The target is a DUF3906 family protein from Paenibacillaceae, or possibly one domain of it: MFLYKIELQLPEGKQAHLIVLAATDEKAFSYVESHVQRHYLHMPELQSIAIVEKKRTDPGSGYLIEG

The starting binder is a nanobody (VHH): QVQLQESGGGLVQPGSSLRLSCAASGFNFDGHAMHWVRQAPGKGPEWVSIIFLWGVLKNYATSVKGRFSISRDNPSKTLYLQMNSLRPEDSAVYYCARGSGGIILFHGSGGAFDYRGQGTQVTVSS

Backbone model:
């Protein structure tokens, strides 16, 4: 089980990051659409989707995110 | 072994519609973004469209936006391209392509796939 950080590029140079637990890269990608769909009132025109971080799930695993 | 087989091409008049199909086998179809790419004689490949894993996220090249519609049926492992209002400049061999597992680009992607099929010919002429 891995902790993933997925970067979403949005229009006008904006970014979003999705943090998910998944067993594989394929599973991690499979969770993107539901999170995006539930978060935005209108479906955004994504420019790209990339896994930018991946680590094993141990107690204390996490990502520091600067605003 | 990864296999992608396109079908549904043909010779049609301008303004006609065609629906292309791509049968996928030998891999987890549900786990990959899928693309359509086309290549006209004497030209380089042109990206046409992408559809993400569940079919919610999609995009199109500006040259086909509003006329083409990409879809997928994950249970039957089949990718589709509905092409409406066909023009002579749409004439090309159309390939379906499997998205690679790295970065997924929703605009102008030239290198984000690792396998493609043998193609199906679409010819639009009066």
């Amino acid at each position: 089980m891995f902790l993933y950080k997925i970067e979403l590029q949005l229009p006008e140079g904006k970014q979003a990051h999705l943090i998910v637990l998944a067993a594989t890269d394929e599973k991690a990608f499979s969770y993107v659409e539901s999170h995006v769909q539930r978060h935005y009132l209108h479906m955004p025109e994504l420019q790209s989707i990339a896994i930018v971080e991946k680590k094993r799930t141990d107690p204390g695993s996490g990502y520091l995110i600067e605003g | 072994q990864v296999q992608l087989q396109e079908s549904g091409g043909g010779l049609v008049q301008p303004g006609s519609s065609l629906r292309l199909s791509c049968a996928a086998s030998g891999f987890n179809f549900d786990g990959h973004a899928m693309h359509w790419v086309r290549q006209a004689p004497g030209k380089g490949p042109e990206w046409v469209s992408i559809i993400f894993l569940w079919g919610v996220l999609k995009n199109y090249a500006t040259s086909v936006k509003g006329r083409f519609s990409i879809s997928r049926d994950n249970p039957s492992k089949t990718l589709y391209l509905q092409m409406n209002s066909l023009r002579p400049e749409d004439s090309a061999v159309y390939y379906c392509a499997r998205g690679s597992g790295g970065i997924i680009l929703f605009h102008g992607s030239g290198g984000a796939f690792d396998y493609r099929g043998q193609g199906t010919q679409v010819t639009v002429s009066s």

The site combines a helical surface around target F29 and E33, a strand from Q47 to I51, and a loop from M43 to L46. Binder CDR2 surrounds target E33 with backbone hydrogen bonds, CDR3 pairs with the strand, and CDR1 reaches target E26. Numbering is sequential along each chain and follows no antibody scheme.

Nothing here is measured: all structures and effects on binding are computational predictions. Each round makes one edit to the baseline, the best design so far, and only edits that come out ahead are kept.

## Round 1: L105P

L105P, in CDR3, is predicted to be neutral. Leucine and proline both merely graze target Q47 and S48, so this side chain probably contributes little. The baseline keeps L105.

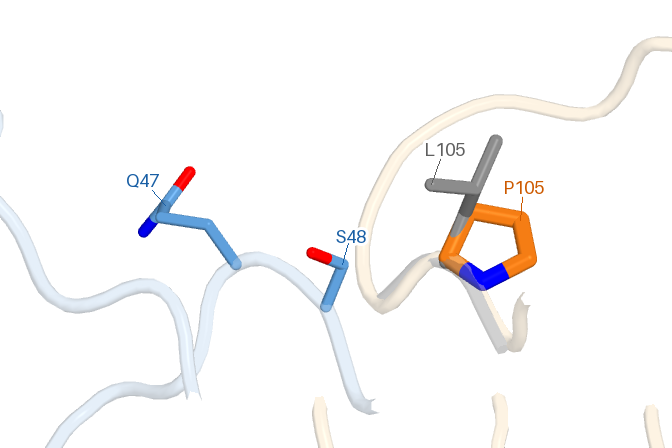
L105P beside target Q47 and S48, with the old side chain in gray, the new one in orange and target residues in blue. Throughout, dashed lines are the polar contacts of just the one model drawn; the text goes by what most predictions agree on, which may be fewer bonds.

## Round 2: L57I

The CDR2 edit L57I leaves predicted binding about the same. Isoleucine preserves the backbone hydrogen bond to target E33 and the packing against E33, M43 and L46, suggesting that an equally large hydrophobic side chain can serve despite different branching.

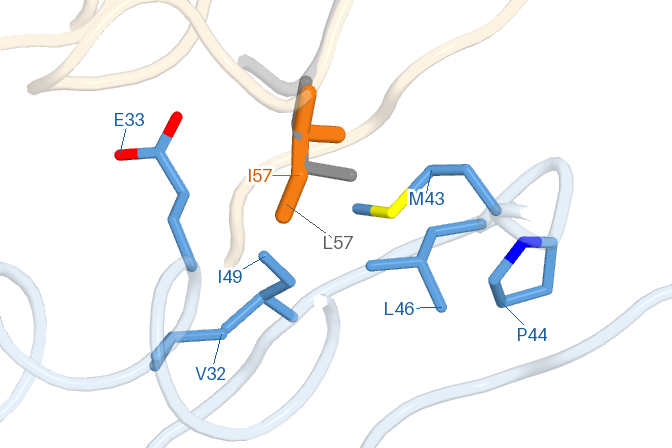
L57I among target E33, M43 and L46.

## Round 3: F106Q

F106Q, in CDR3, is predicted to be strongly deleterious. Phenylalanine lies against target Q47 and I49 while its backbone pairs with that of Q47. The glutamine variant cannot be placed reliably, perhaps because a flexible polar side chain cannot replace the ring's packing.

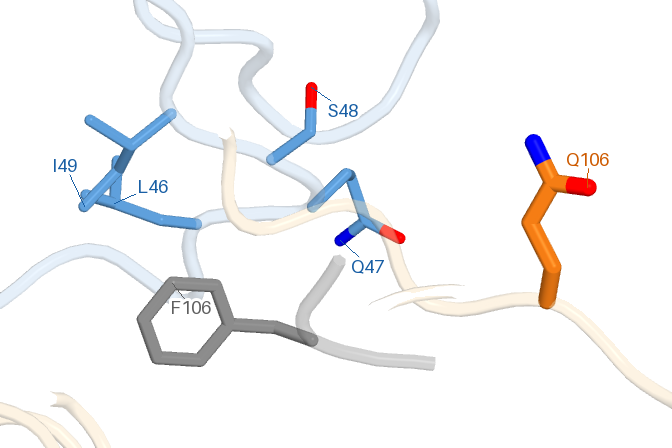
F106Q superimposed on the baseline pose, near target Q47 and I49.

## Round 4: N28T

In CDR1, N28T has no appreciable predicted effect. The hydrogen bond from asparagine to target E26 gives way to a glancing contact, which suggests that this bond is dispensable.

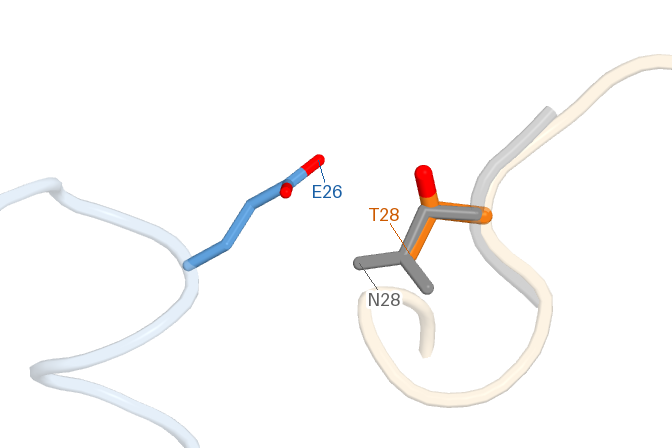
N28T next to target E26.

## Round 5: N59H

N59H, in CDR2, comes out far behind in the prediction. Asparagine has no consistent contact with the target, yet the histidine variant's binding mode is uncertain. The contacts do not explain the loss.

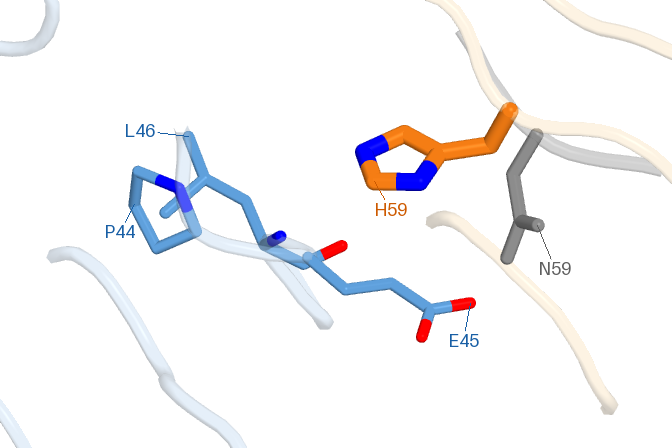
N59H with target P44, E45 and L46.

## Round 6: G55Q

For G55Q, in CDR2, the predicted effect is negative. The glycine backbone hydrogen-bonds to target E33, whereas the variant has no dependable modelled arrangement. Glycine may permit a turn that glutamine adopts less readily.

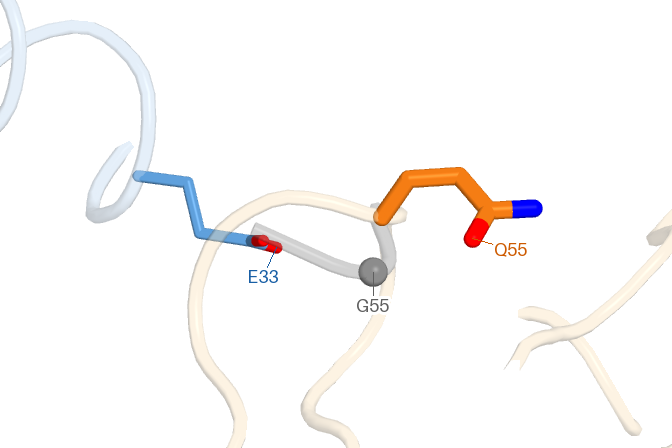
G55Q beside target E33.

## Round 7: I103H

I103H, in CDR3, is predicted to improve binding. Histidine rests on target A50 as isoleucine does, but neighboring binder G102 gains a backbone hydrogen bond with the backbone of target I51. The benefit may therefore come from longer strand pairing. H103 enters the baseline.

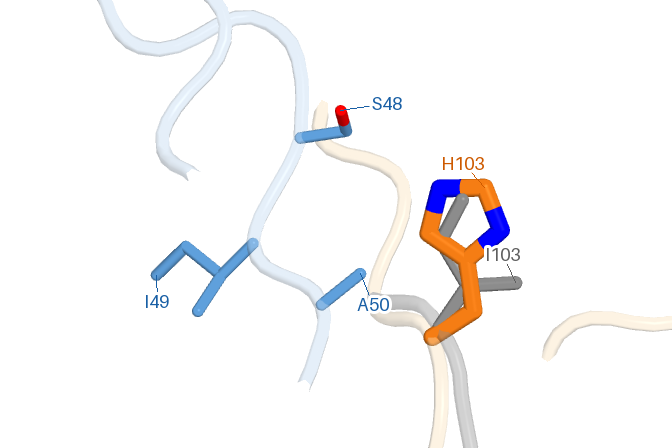
I103H alongside target S48, I49 and A50.

## Round 8: W54R

The CDR2 edit W54R comes out about level in the prediction. Arginine retains tryptophan's hydrogen bond to the backbone of target S30, along with the backbone bond and packing at target E33. An aromatic ring thus seems unnecessary, although the baseline keeps W54.

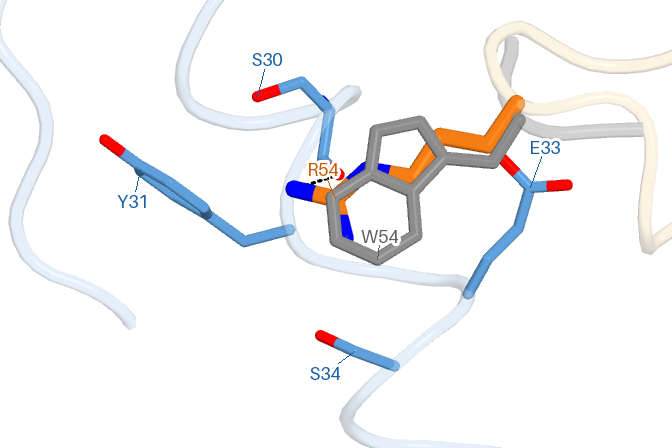
W54R near target S30, E33 and S34.

## Round 9: V56L

V56L, in CDR2, is predicted to stabilize the complex. Valine touches target E33, Q37 and M43, while leucine lies against E33 alone and keeps the backbone hydrogen bond to it. These contacts offer no clear reason for the gain. L56 is carried forward.

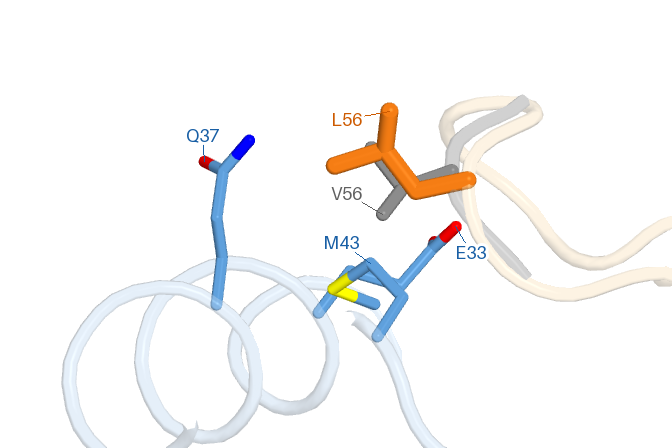
V56L with target E33, Q37 and M43.

## Round 10: L57V

L57V is predicted to impair binding severely. Valine maintains the contacts with target E33 and L46 but loses M43, and a new contact between binder F106 and target S48 does not compensate. Since isoleucine reaches M43 and is tolerated in an earlier baseline, valine is probably too short.

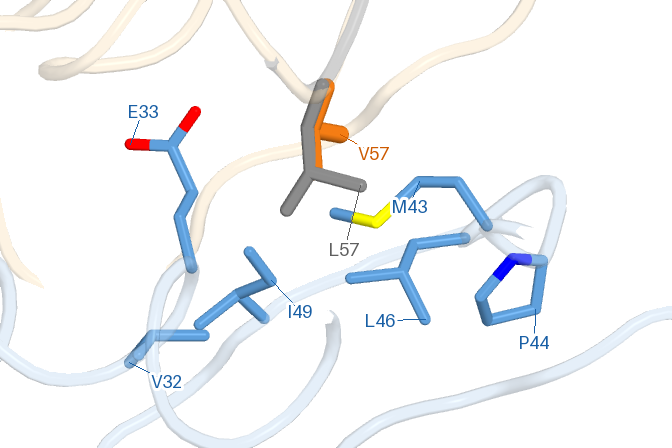
L57V among target E33, M43 and L46.

## Round 11: L56S

The predicted effect of L56S is strongly negative. Serine keeps the backbone bond to target E33 but exchanges leucine's packing for a side-chain hydrogen bond to that residue. Covering the glutamate's aliphatic portion may be worth more than a polar bond that competes with water.

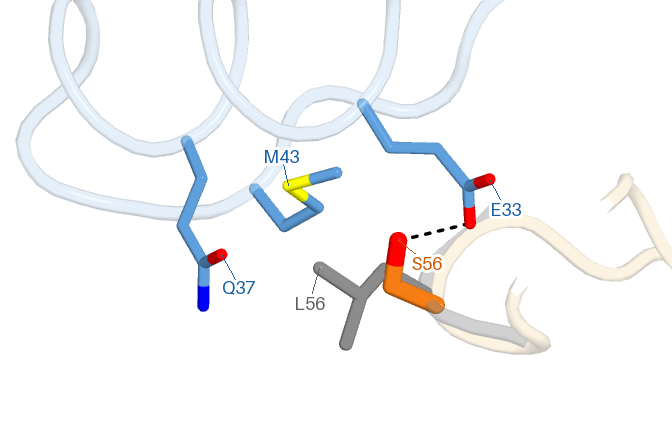
L56S near target E33, Q37 and M43.

## Round 12: F106W

F106W is predicted to destabilize the complex greatly. In this baseline, phenylalanine fits against target L46, Q47 and I49, but the tryptophan variant yields no trustworthy placement. Together with the glutamine result, this suggests a need for both nonpolar character and a particular size.

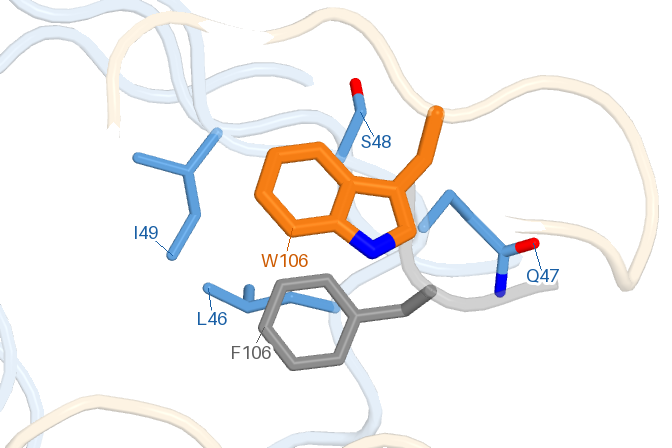
F106W superimposed on the baseline pose, beside target L46, Q47 and I49.

## Round 13: W54Y

W54Y comes out behind in the prediction. Tyrosine touches target S30 and keeps the E33 contacts, but loses the hydrogen bond to the S30 backbone and the packing against S34. Because the neutral arginine variant retains that bond, its loss is a plausible cause.

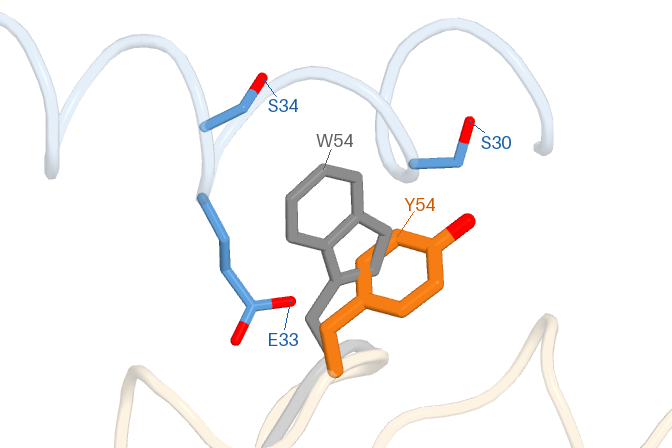
W54Y with target S30, E33 and S34.

## Round 14: G102L

In CDR3, G102L is predicted to be beneficial. Leucine preserves the backbone pairing with target I51 and adds packing against D25 and I51, probably covering surface that glycine, lacking a side chain, leaves open. L102 joins the baseline.

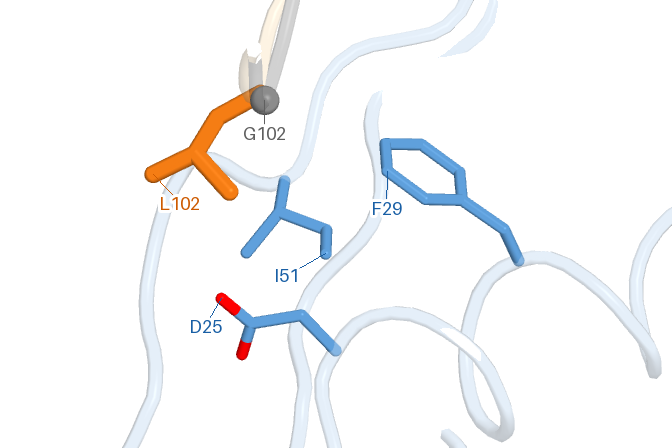
G102L beside target D25, F29 and I51.

## Round 15: F52Y

F52Y, in CDR2, is predicted to be highly deleterious. Phenylalanine nestles among target F29, V32, E33 and I49, whereas tyrosine hydrogen-bonds to the F29 backbone and gives up packing with F29 and V32. Binder L56 gains contact with target Q37, but binder L53 loses F29, and binder N28 and W54 lose their hydrogen bonds to target E26 and S30, respectively. Accommodating the hydroxyl appears to disturb the wider interface.

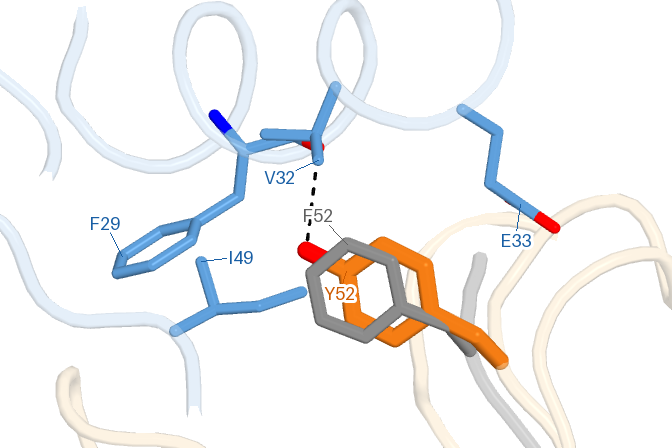
F52Y among target F29, V32, E33 and I49.

## Round 16: F52L

F52L has a large negative predicted effect. Leucine still meets target E33 and I49 but no longer F29 or V32, and binder L102 loses its packing against target I51. The smaller side chain probably underfills the space that the ring occupies.

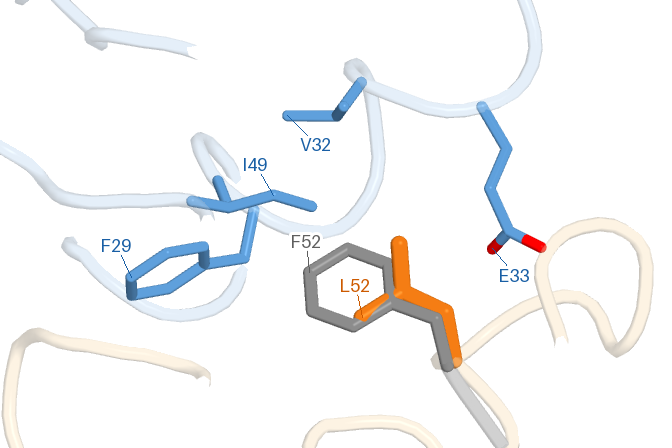
L52 of the F52L edit with target F29, V32, E33 and I49.

## Round 17: L57K

With L57K, the design falls far behind in the prediction. Leucine sits against target E33, M43 and L46, while the lysine variant cannot be positioned with confidence. Lysine has the length that valine lacks, but its charge is probably ill suited to the nonpolar M43 and L46.

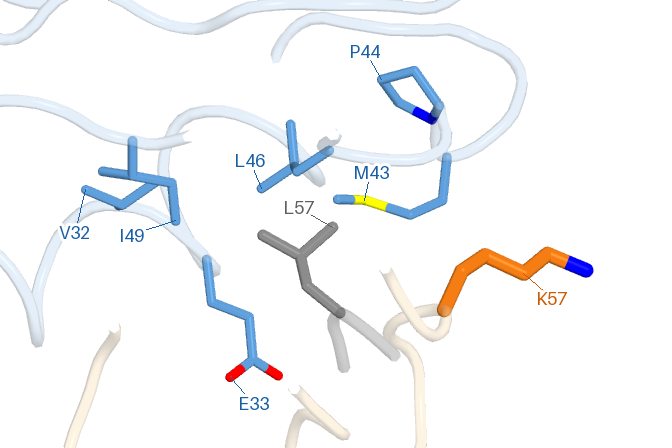
L57K near target E33, M43 and L46.

## The final design and the target's preferences

The best design combines V56L, G102L and I103H, and comes out far ahead of the start in the prediction, with a confidently modelled interface.

Its sequence is: QVQLQESGGGLVQPGSSLRLSCAASGFNFDGHAMHWVRQAPGKGPEWVSIIFLWGLLKNYATSVKGRFSISRDNPSKTLYLQMNSLRPEDSAVYYCARGSGLHILFHGSGGAFDYRGQGTQVTVSS

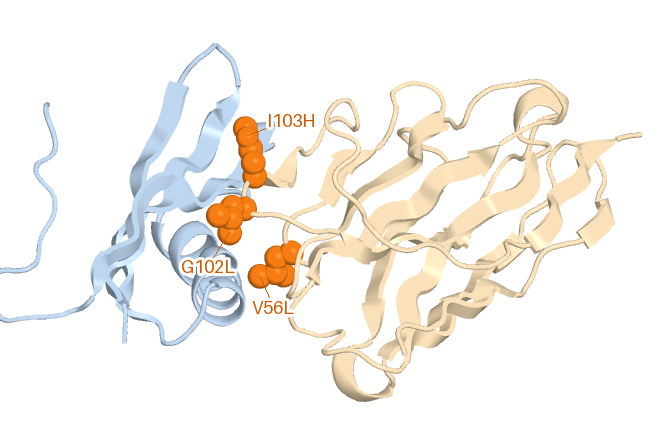
The final complex, with the target in pale blue, the binder in pale orange and side chains that differ from the start as orange spheres.

The predictions favor a binder that engages helix and strand together. Along the helix, the backbone of binder residues 53 to 57 hydrogen-bonds to target E33. The preferred side chains are phenylalanine at 52, a donor able to reach the target S30 backbone at 54 (tryptophan or arginine), glycine at 55 and leucine at 56. Position 57 calls for a hydrophobic residue that reaches target M43, such as leucine or isoleucine.

Along the strand, binder L102, I104 and F106 pair through their backbones with target I51, I49 and Q47. Leucine is favored at 102, histidine at 103 and phenylalanine at 106. Binder framework residue K65 also forms a modelled salt bridge with target E45, although no edit tests its value.

Binder positions 28 and 105 each tolerate the one substitution tried. The predictions argue against replacing either phenylalanine, even with a similar residue, against shortening or charging position 57, and against tyrosine at 54, glutamine at 55 or histidine at 59. At both 52 and 56, they favor keeping nonpolar packing over exchanging it for a new hydrogen bond.